Side-chain requirements of a minibinder against a Bacteroidota transcriptional regulator

A helical tyrosine, set beside a patch of leucines, methionines and phenylalanines, marks the site on the target, a transcriptional regulator from Bacteroidota. The binder is a two-helix design of 64 residues. All structures and binding outcomes here are computed, and none is measured.

Target sequence: MEAITPNEEQVMQLLWQLEKALIRDILNLLPDPKPPYTTLASIIKQLENKGYVNHKSYGKTNEYFPLISKSQYQSKSLNKLVKNYFDGSAQNMLSFMVKENKISDQDIQELQKLIENFNKPEES

Starting binder sequence: MSRKERNERLIRILEILMERADEAFYELVREREGDASEEEIERIAREDAREFKSLMRFLIEQLQ

Co-folded model of the target and the binder:
């Protein structure tokens, strides 16, 4: 999945919150100082080119929506962190992160299952 | 223990992970990027810890 810039991620966060939006809706929610409308339109076009966003036409206006869910995006980000730092092992991550706390092996196993299920969106 | 009580316990553990994230990722990045400047190590660790905390928050929401 192609990487996105901080500005693109900011727009994605708003689209996940809004679920679908006109460019004007996104612009109104951006923090001050707001970008020019044409700059925001360019960012959204880049997100479309990268496959993160699409639009639907309603007469003269385009309504934009995410193609990648927030859950899917975050699952891929977690997999990257676990792979980079913990050799792909959620157990290694949990053991490292909680080493000074008295957390039971059962709790670690339950958290490991939660993390692994989060990474398996197709599980029936 | 009820499912609600178990979930509350797991949420508390996830919150502990978030509290430790900055220190943990600093240690991980320093070990991995030992030749990098202190500024670069701190930058990478801060970004990865932020991403990790966001992911833990999302997991907490799944338990609520």
């Amino acid at each position: 999945m192609e990487a996105i810039t901080p500005n693109e991620e900011q727009v994605m966060q708003l689209l996940w919150q809004l679920e679908k939006a006109l460019i004007r809706d996104i612009l109104n929610l951006l923090p001050d100082p707001k970008p020019p409308y044409t700059t925001l339109a360019s960012i959204i076009k880049q997100l479309e080119n990268k496959g993160y966003v699409n639009h639907k036409s309603y007469g003269k206006t385009n309504e934009y929506f995410p193609l990648i869910s927030k859950s899917q995006y975050q699952s891929k980000s977690l997999n990257k962190l676990v792979k980079n730092y913990f050799d792909g092992s959620a157990q290694n991550m949990l053991s490292f992160m909680v080493k000074e706390n008295k957390i039971s092996d059962q709790d670690i196993q339950e958290l490991q299952k939660l993390i692994e299920n989060f990474n398996k969106p197709e599980e029936s | 223990m009820s499912r609600k009580e178990r979930n509350e316990r797991l949420i508390r553990i996830l919150e502990i992970l978030m509290e430790r994230a900055d220190e943990a990722f600093y240690e991980l990045v320093r070990e991995r990027e030992g030749d990098a400047s202190e500024e670069e190590i701190e930058r990478i660790a801060r970004e990865d810890a932020r991403e990790f905390k966001s992911l833990m928050r999302f997991l907490i929401e799944q338990l609520q």

Each design carries one binder mutation and is compared with the reference, the best design so far. Only improvements are carried forward.

R20F lowers predicted affinity relative to the reference. Arg20, on the binder's first helix, hydrogen-bonds to the backbone of target Met97. Phenylalanine has no side-chain donor and only grazes that residue, which probably explains the decline.

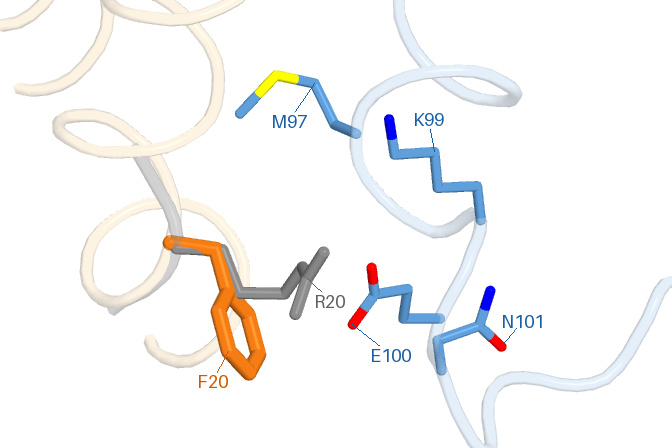
R20F near target Met97, Lys99 and Asn101, with the old side chain gray, the new one orange and target residues blue. Each close-up shows one of several predicted models, with close polar atoms joined by dashes; the text counts only contacts that most of the models share.

R43Y is neutral for predicted binding. Neither arginine nor tyrosine at this second-helix position keeps a contact with the target.

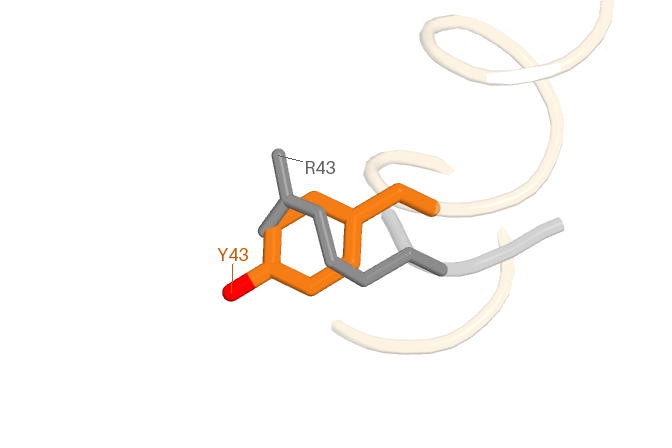
R43Y, with no target residue near enough to draw.

With F25V, modelled affinity worsens. Binder Phe25, on the first helix, rests against target Tyr85, whereas valine makes no lasting contact and is apparently too short to reach the ring.

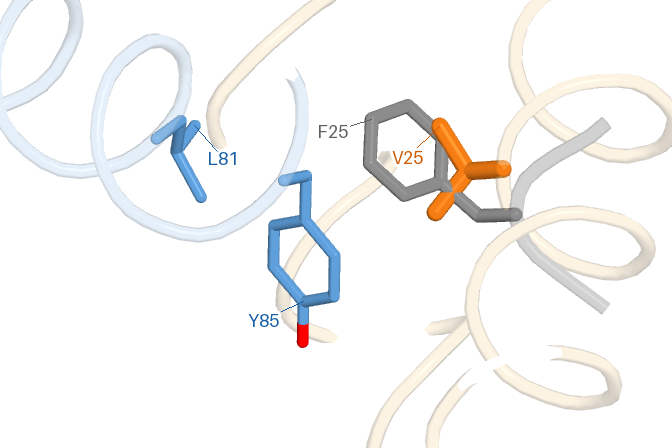
F25V beside target Leu81 and Tyr85.

Owing to R32K, the complex is predicted to strengthen, and this design becomes the reference. Both side chains reach from the first helix to lie against target Tyr85 and hydrogen-bond to the backbone of target Asn84, so the local contacts do not explain the gain. Elsewhere, binder Ser54 acquires a hydrogen bond to target Gln13.

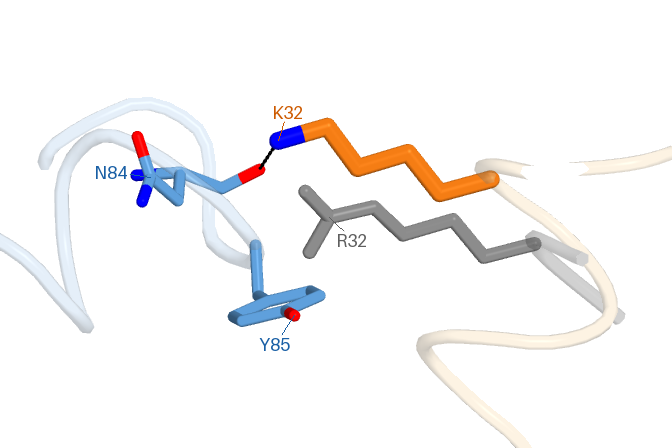
R32K beside target Asn84 and Tyr85.

F52Q is a large setback for predicted binding. Binder Phe52, on the second helix, sits among target Leu81, Met93 and Met97, and glutamine retains only Leu81. A polar amide is probably a poor substitute for a ring in these nonpolar surroundings. The hydrogen bonds from binder Arg20 to target Met97 and from binder Ser54 to target Gln13 also disappear.

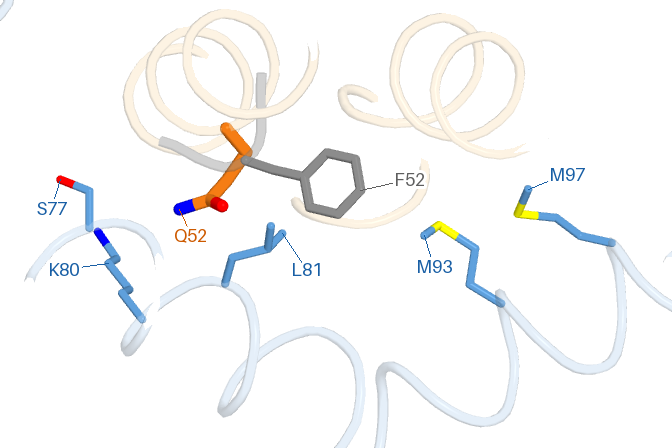
F52Q among target Leu81, Met93 and Met97.

E61R produces looser predicted binding than the reference. Binder Glu61, near the end of the second helix, forms a salt bridge with target Lys70, and arginine likely turns that attraction into repulsion. Binder Arg50, Glu51 and Ser54 also lose their respective contacts with target Pro6, Lys80 and Glu9, although Glu51 settles against target Ser77.

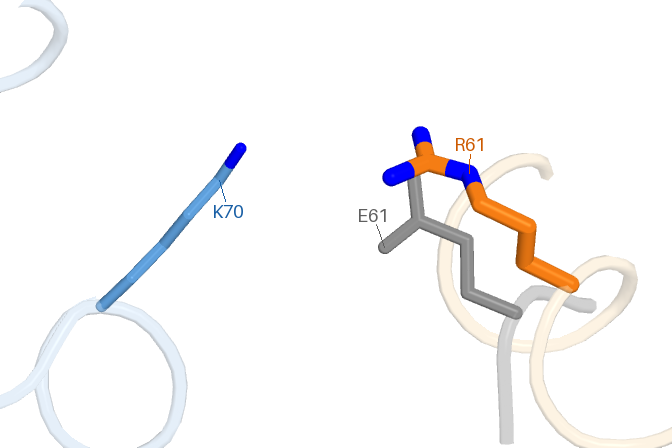
E61R beside target Lys70.

L55A raises predicted affinity and joins R32K in the reference. Binder Leu55, on the second helix, touches target Leu78 and Phe118. Alanine keeps Leu78, gives up Phe118 and hydrogen-bonds through its backbone to target Gln74. Binder Phe52 and Met56 now reach target Leu78 too, suggesting that the smaller side chain lets the helix sit closer.

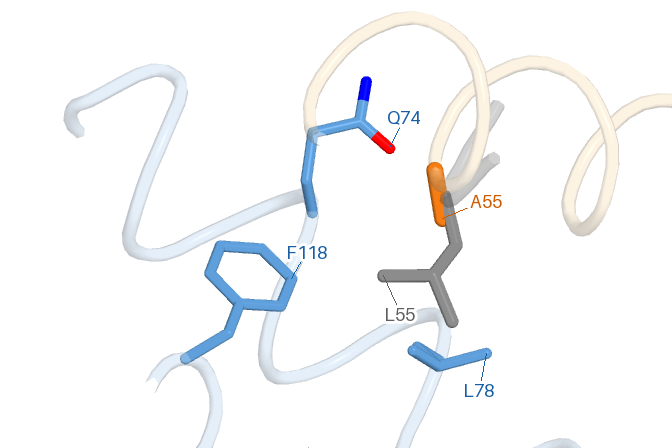
L55A near target Gln74, Leu78 and Phe118.

M56A is unfavorable for predicted binding. Binder Met56 leans on target Leu78, while alanine holds no contact. Trimming this second-helix side chain seems to remove useful nonpolar packing with nothing in return.

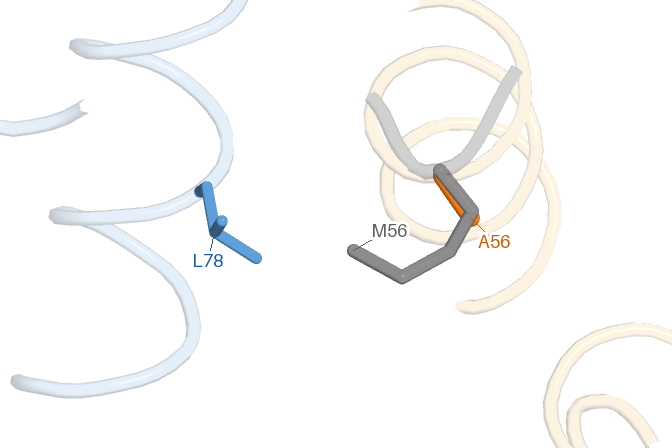
M56A beside target Leu78.

With D48F, computed affinity falls sharply. Binder Asp48, on the second helix, lies against target Leu81 and Tyr85 and hydrogen-bonds to the tyrosine. Phenylalanine keeps only the packing with Tyr85. Binder Phe25 and Val29 also lose that tyrosine, and binder Lys32 loses its bond to target Asn84, so the bulky ring probably disrupts the whole cluster.

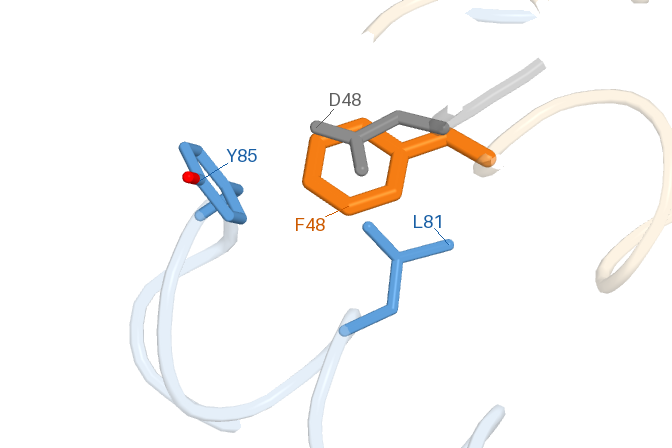
D48F beside target Leu81 and Tyr85.

After F52Y, the modelled complex is about as strong as before. Tyrosine meets the same target residues as phenylalanine: Leu78, Leu81, Met93 and Met97. The position appears to tolerate a hydroxyl when the aromatic ring remains.

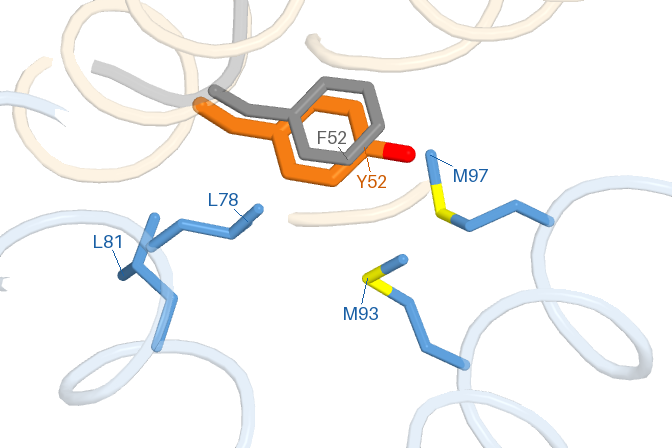
F52Y among target Leu78, Leu81, Met93 and Met97.

L59M is a neutral change in predicted affinity. Binder Leu59, on the second helix, contacts target Leu114 and Phe118, and methionine adds target Ile115. Either nonpolar chain seems adequate, and the extra contact brings no evident benefit.

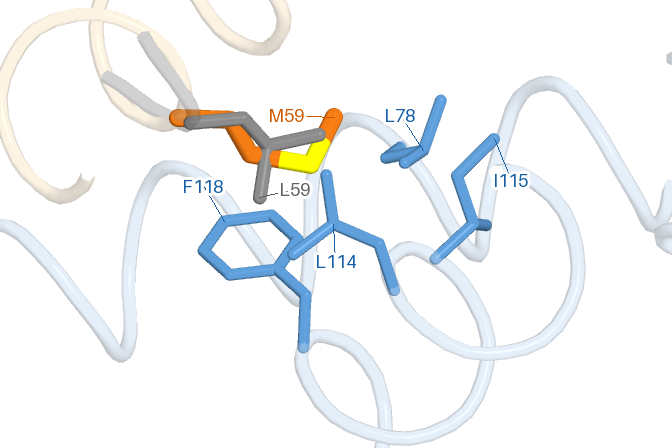
L59M near target Leu114, Ile115 and Phe118.

S54R gives predicted binding roughly equivalent to the reference. Binder Ser54, on the second helix, hydrogen-bonds to target Glu9, Gln13 and Gln74. Arginine instead lies along Glu9 and forms a salt bridge with it, while binder Ala55 loses its backbone bond to target Gln74. The charge pair may offset the lost bonds.

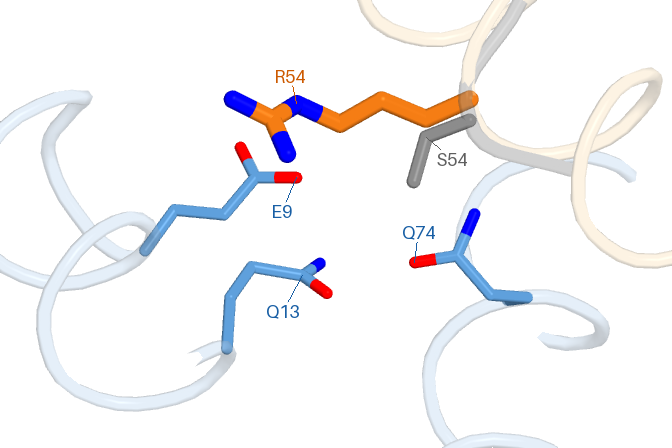
S54R near target Glu9, Gln13 and Gln74.

F58R brings a steep decline in predicted affinity. Binder Phe58, on the second helix, contacts target Lys70, Ser71, Gln74 and Phe118, and arginine keeps only the latter two. Binder Phe52 also loses target Leu81, and binder Ala55 its bond to target Gln74. A flexible cation probably fills this space less well than a ring, especially near a lysine.

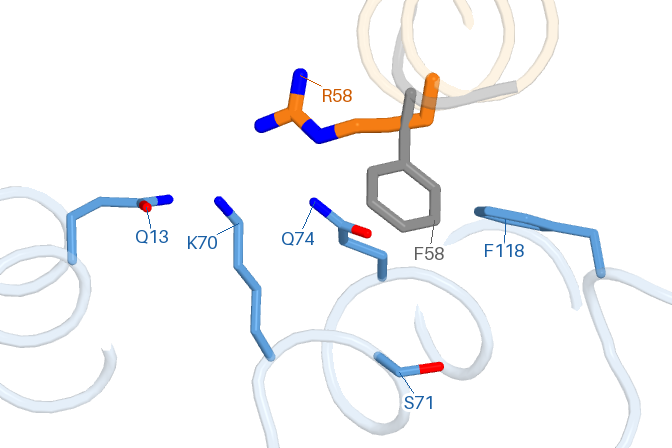
F58R among target Lys70, Ser71, Gln74 and Phe118.

R50N is neutral for modelled binding. Binder Arg50, on the second helix, touches target Pro6 and forms a salt bridge with target Glu9. Asparagine sustains neither interaction, so both appear dispensable, perhaps because water competes for the charges.

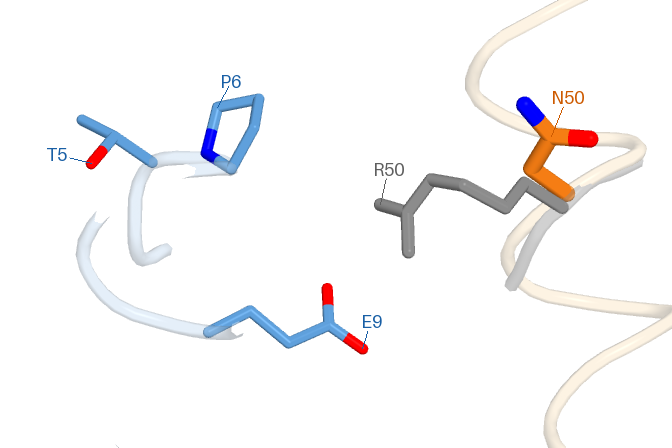
R50N near target Thr5, Pro6 and Glu9.

With F25S, predicted affinity worsens greatly. Binder Phe25 rests on target Leu81 and Tyr85 in the reference, but the serine design cannot be placed reliably, so its contacts are unknown. Together with the valine result, this suggests a need for a large nonpolar side chain here.

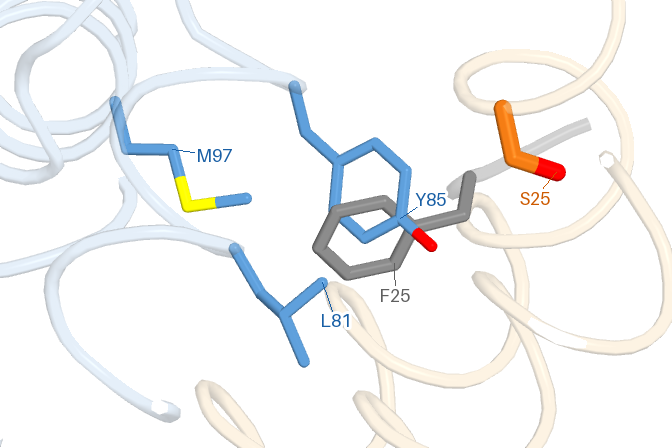
F25S near target Leu81, Tyr85 and Met97.

After I16L, the predicted strength of the complex is essentially unchanged. Binder Ile16, on the first helix, only brushes target Asn101. Leucine makes fuller contact, but binder Leu63 loses target Leu114, and the two changes may cancel.

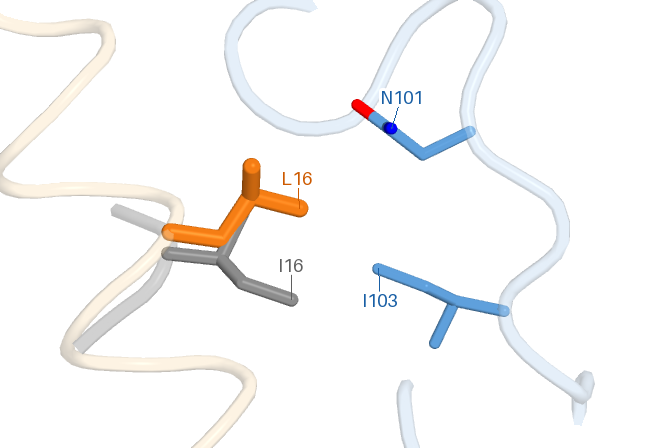
I16L beside target Asn101 and Ile103.

F52N is a major setback for computed binding. Where phenylalanine spans target Leu78, Leu81, Met93 and Met97, asparagine reaches only Met97. Binder Arg20 loses its bond to the target backbone, and binder Met56 parts from target Leu78. As with glutamine, an amide seems unable to fill this hydrophobic patch.

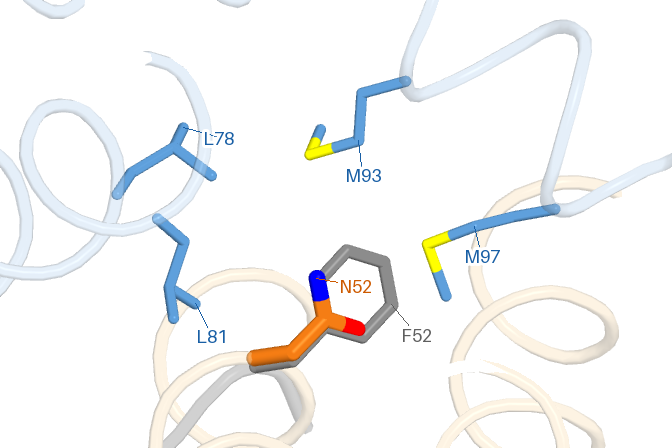
F52N among target Leu78, Leu81, Met93 and Met97.

E51I produces tighter predicted binding and is carried forward. Binder Glu51, on the second helix, forms a salt bridge with target Lys80 but also lies near the like charge of target Glu9. Isoleucine instead nestles against target Ser77 and Leu81. Relief of repulsion and new packing plausibly outweigh the lost bridge, even though binder Phe52 loses target Leu81 and binder Ala55 loses its bond to target Gln74.

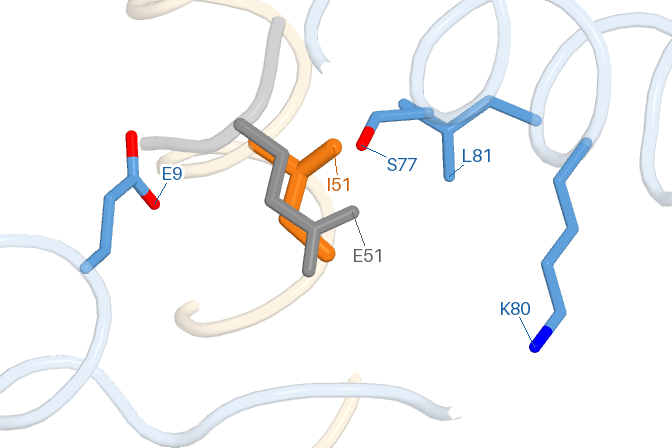
E51I near target Glu9, Ser77, Lys80 and Leu81.

The best design combines R32K, L55A and E51I. It is predicted to bind far better than the starting design, and its interface is modelled with confidence.

Final binder sequence: MSRKERNERLIRILEILMERADEAFYELVREKEGDASEEEIERIAREDARIFKSAMRFLIEQLQ

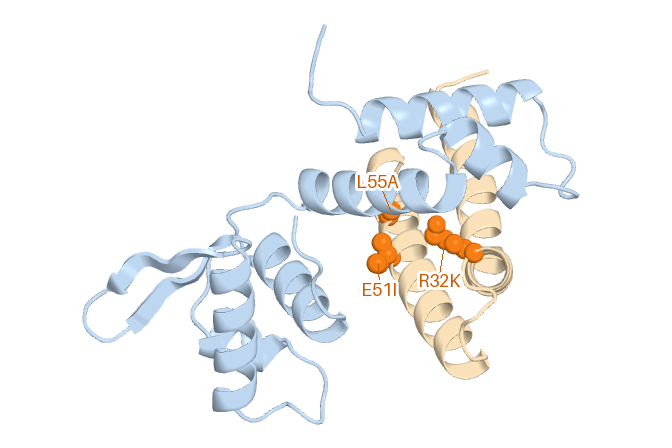
The whole final complex, with the target pale blue, the binder pale orange and side chains that differ from the start as orange spheres.

The predictions favor a binder with aromatic side chains at positions 25, 52 and 58. Phe25 covers target Leu81 and Tyr85, phenylalanine or tyrosine at 52 meets target Leu78, Met93 and Met97, and Phe58 lies between target Lys70 and Phe118. Around these, the preferred binder residues are a small alanine at 55 and nonpolar isoleucine and methionine at 51 and 56. The favored polar pairings join binder Asp48 to target Tyr85, binder Arg20 to the backbone of target Met97, and binder Glu61 to target Lys70. Lysine is preferred to arginine at binder position 32, for reasons the contacts leave unclear.

Binder positions 16, 43, 50, 54 and 59 tolerate the one substitution tried at each. The predictions argue against small residues at 25 or 56, amides at 52, phenylalanine in place of the hydrogen-bonding residues at 20 or 48, and arginine at 58 or 61, near target Lys70.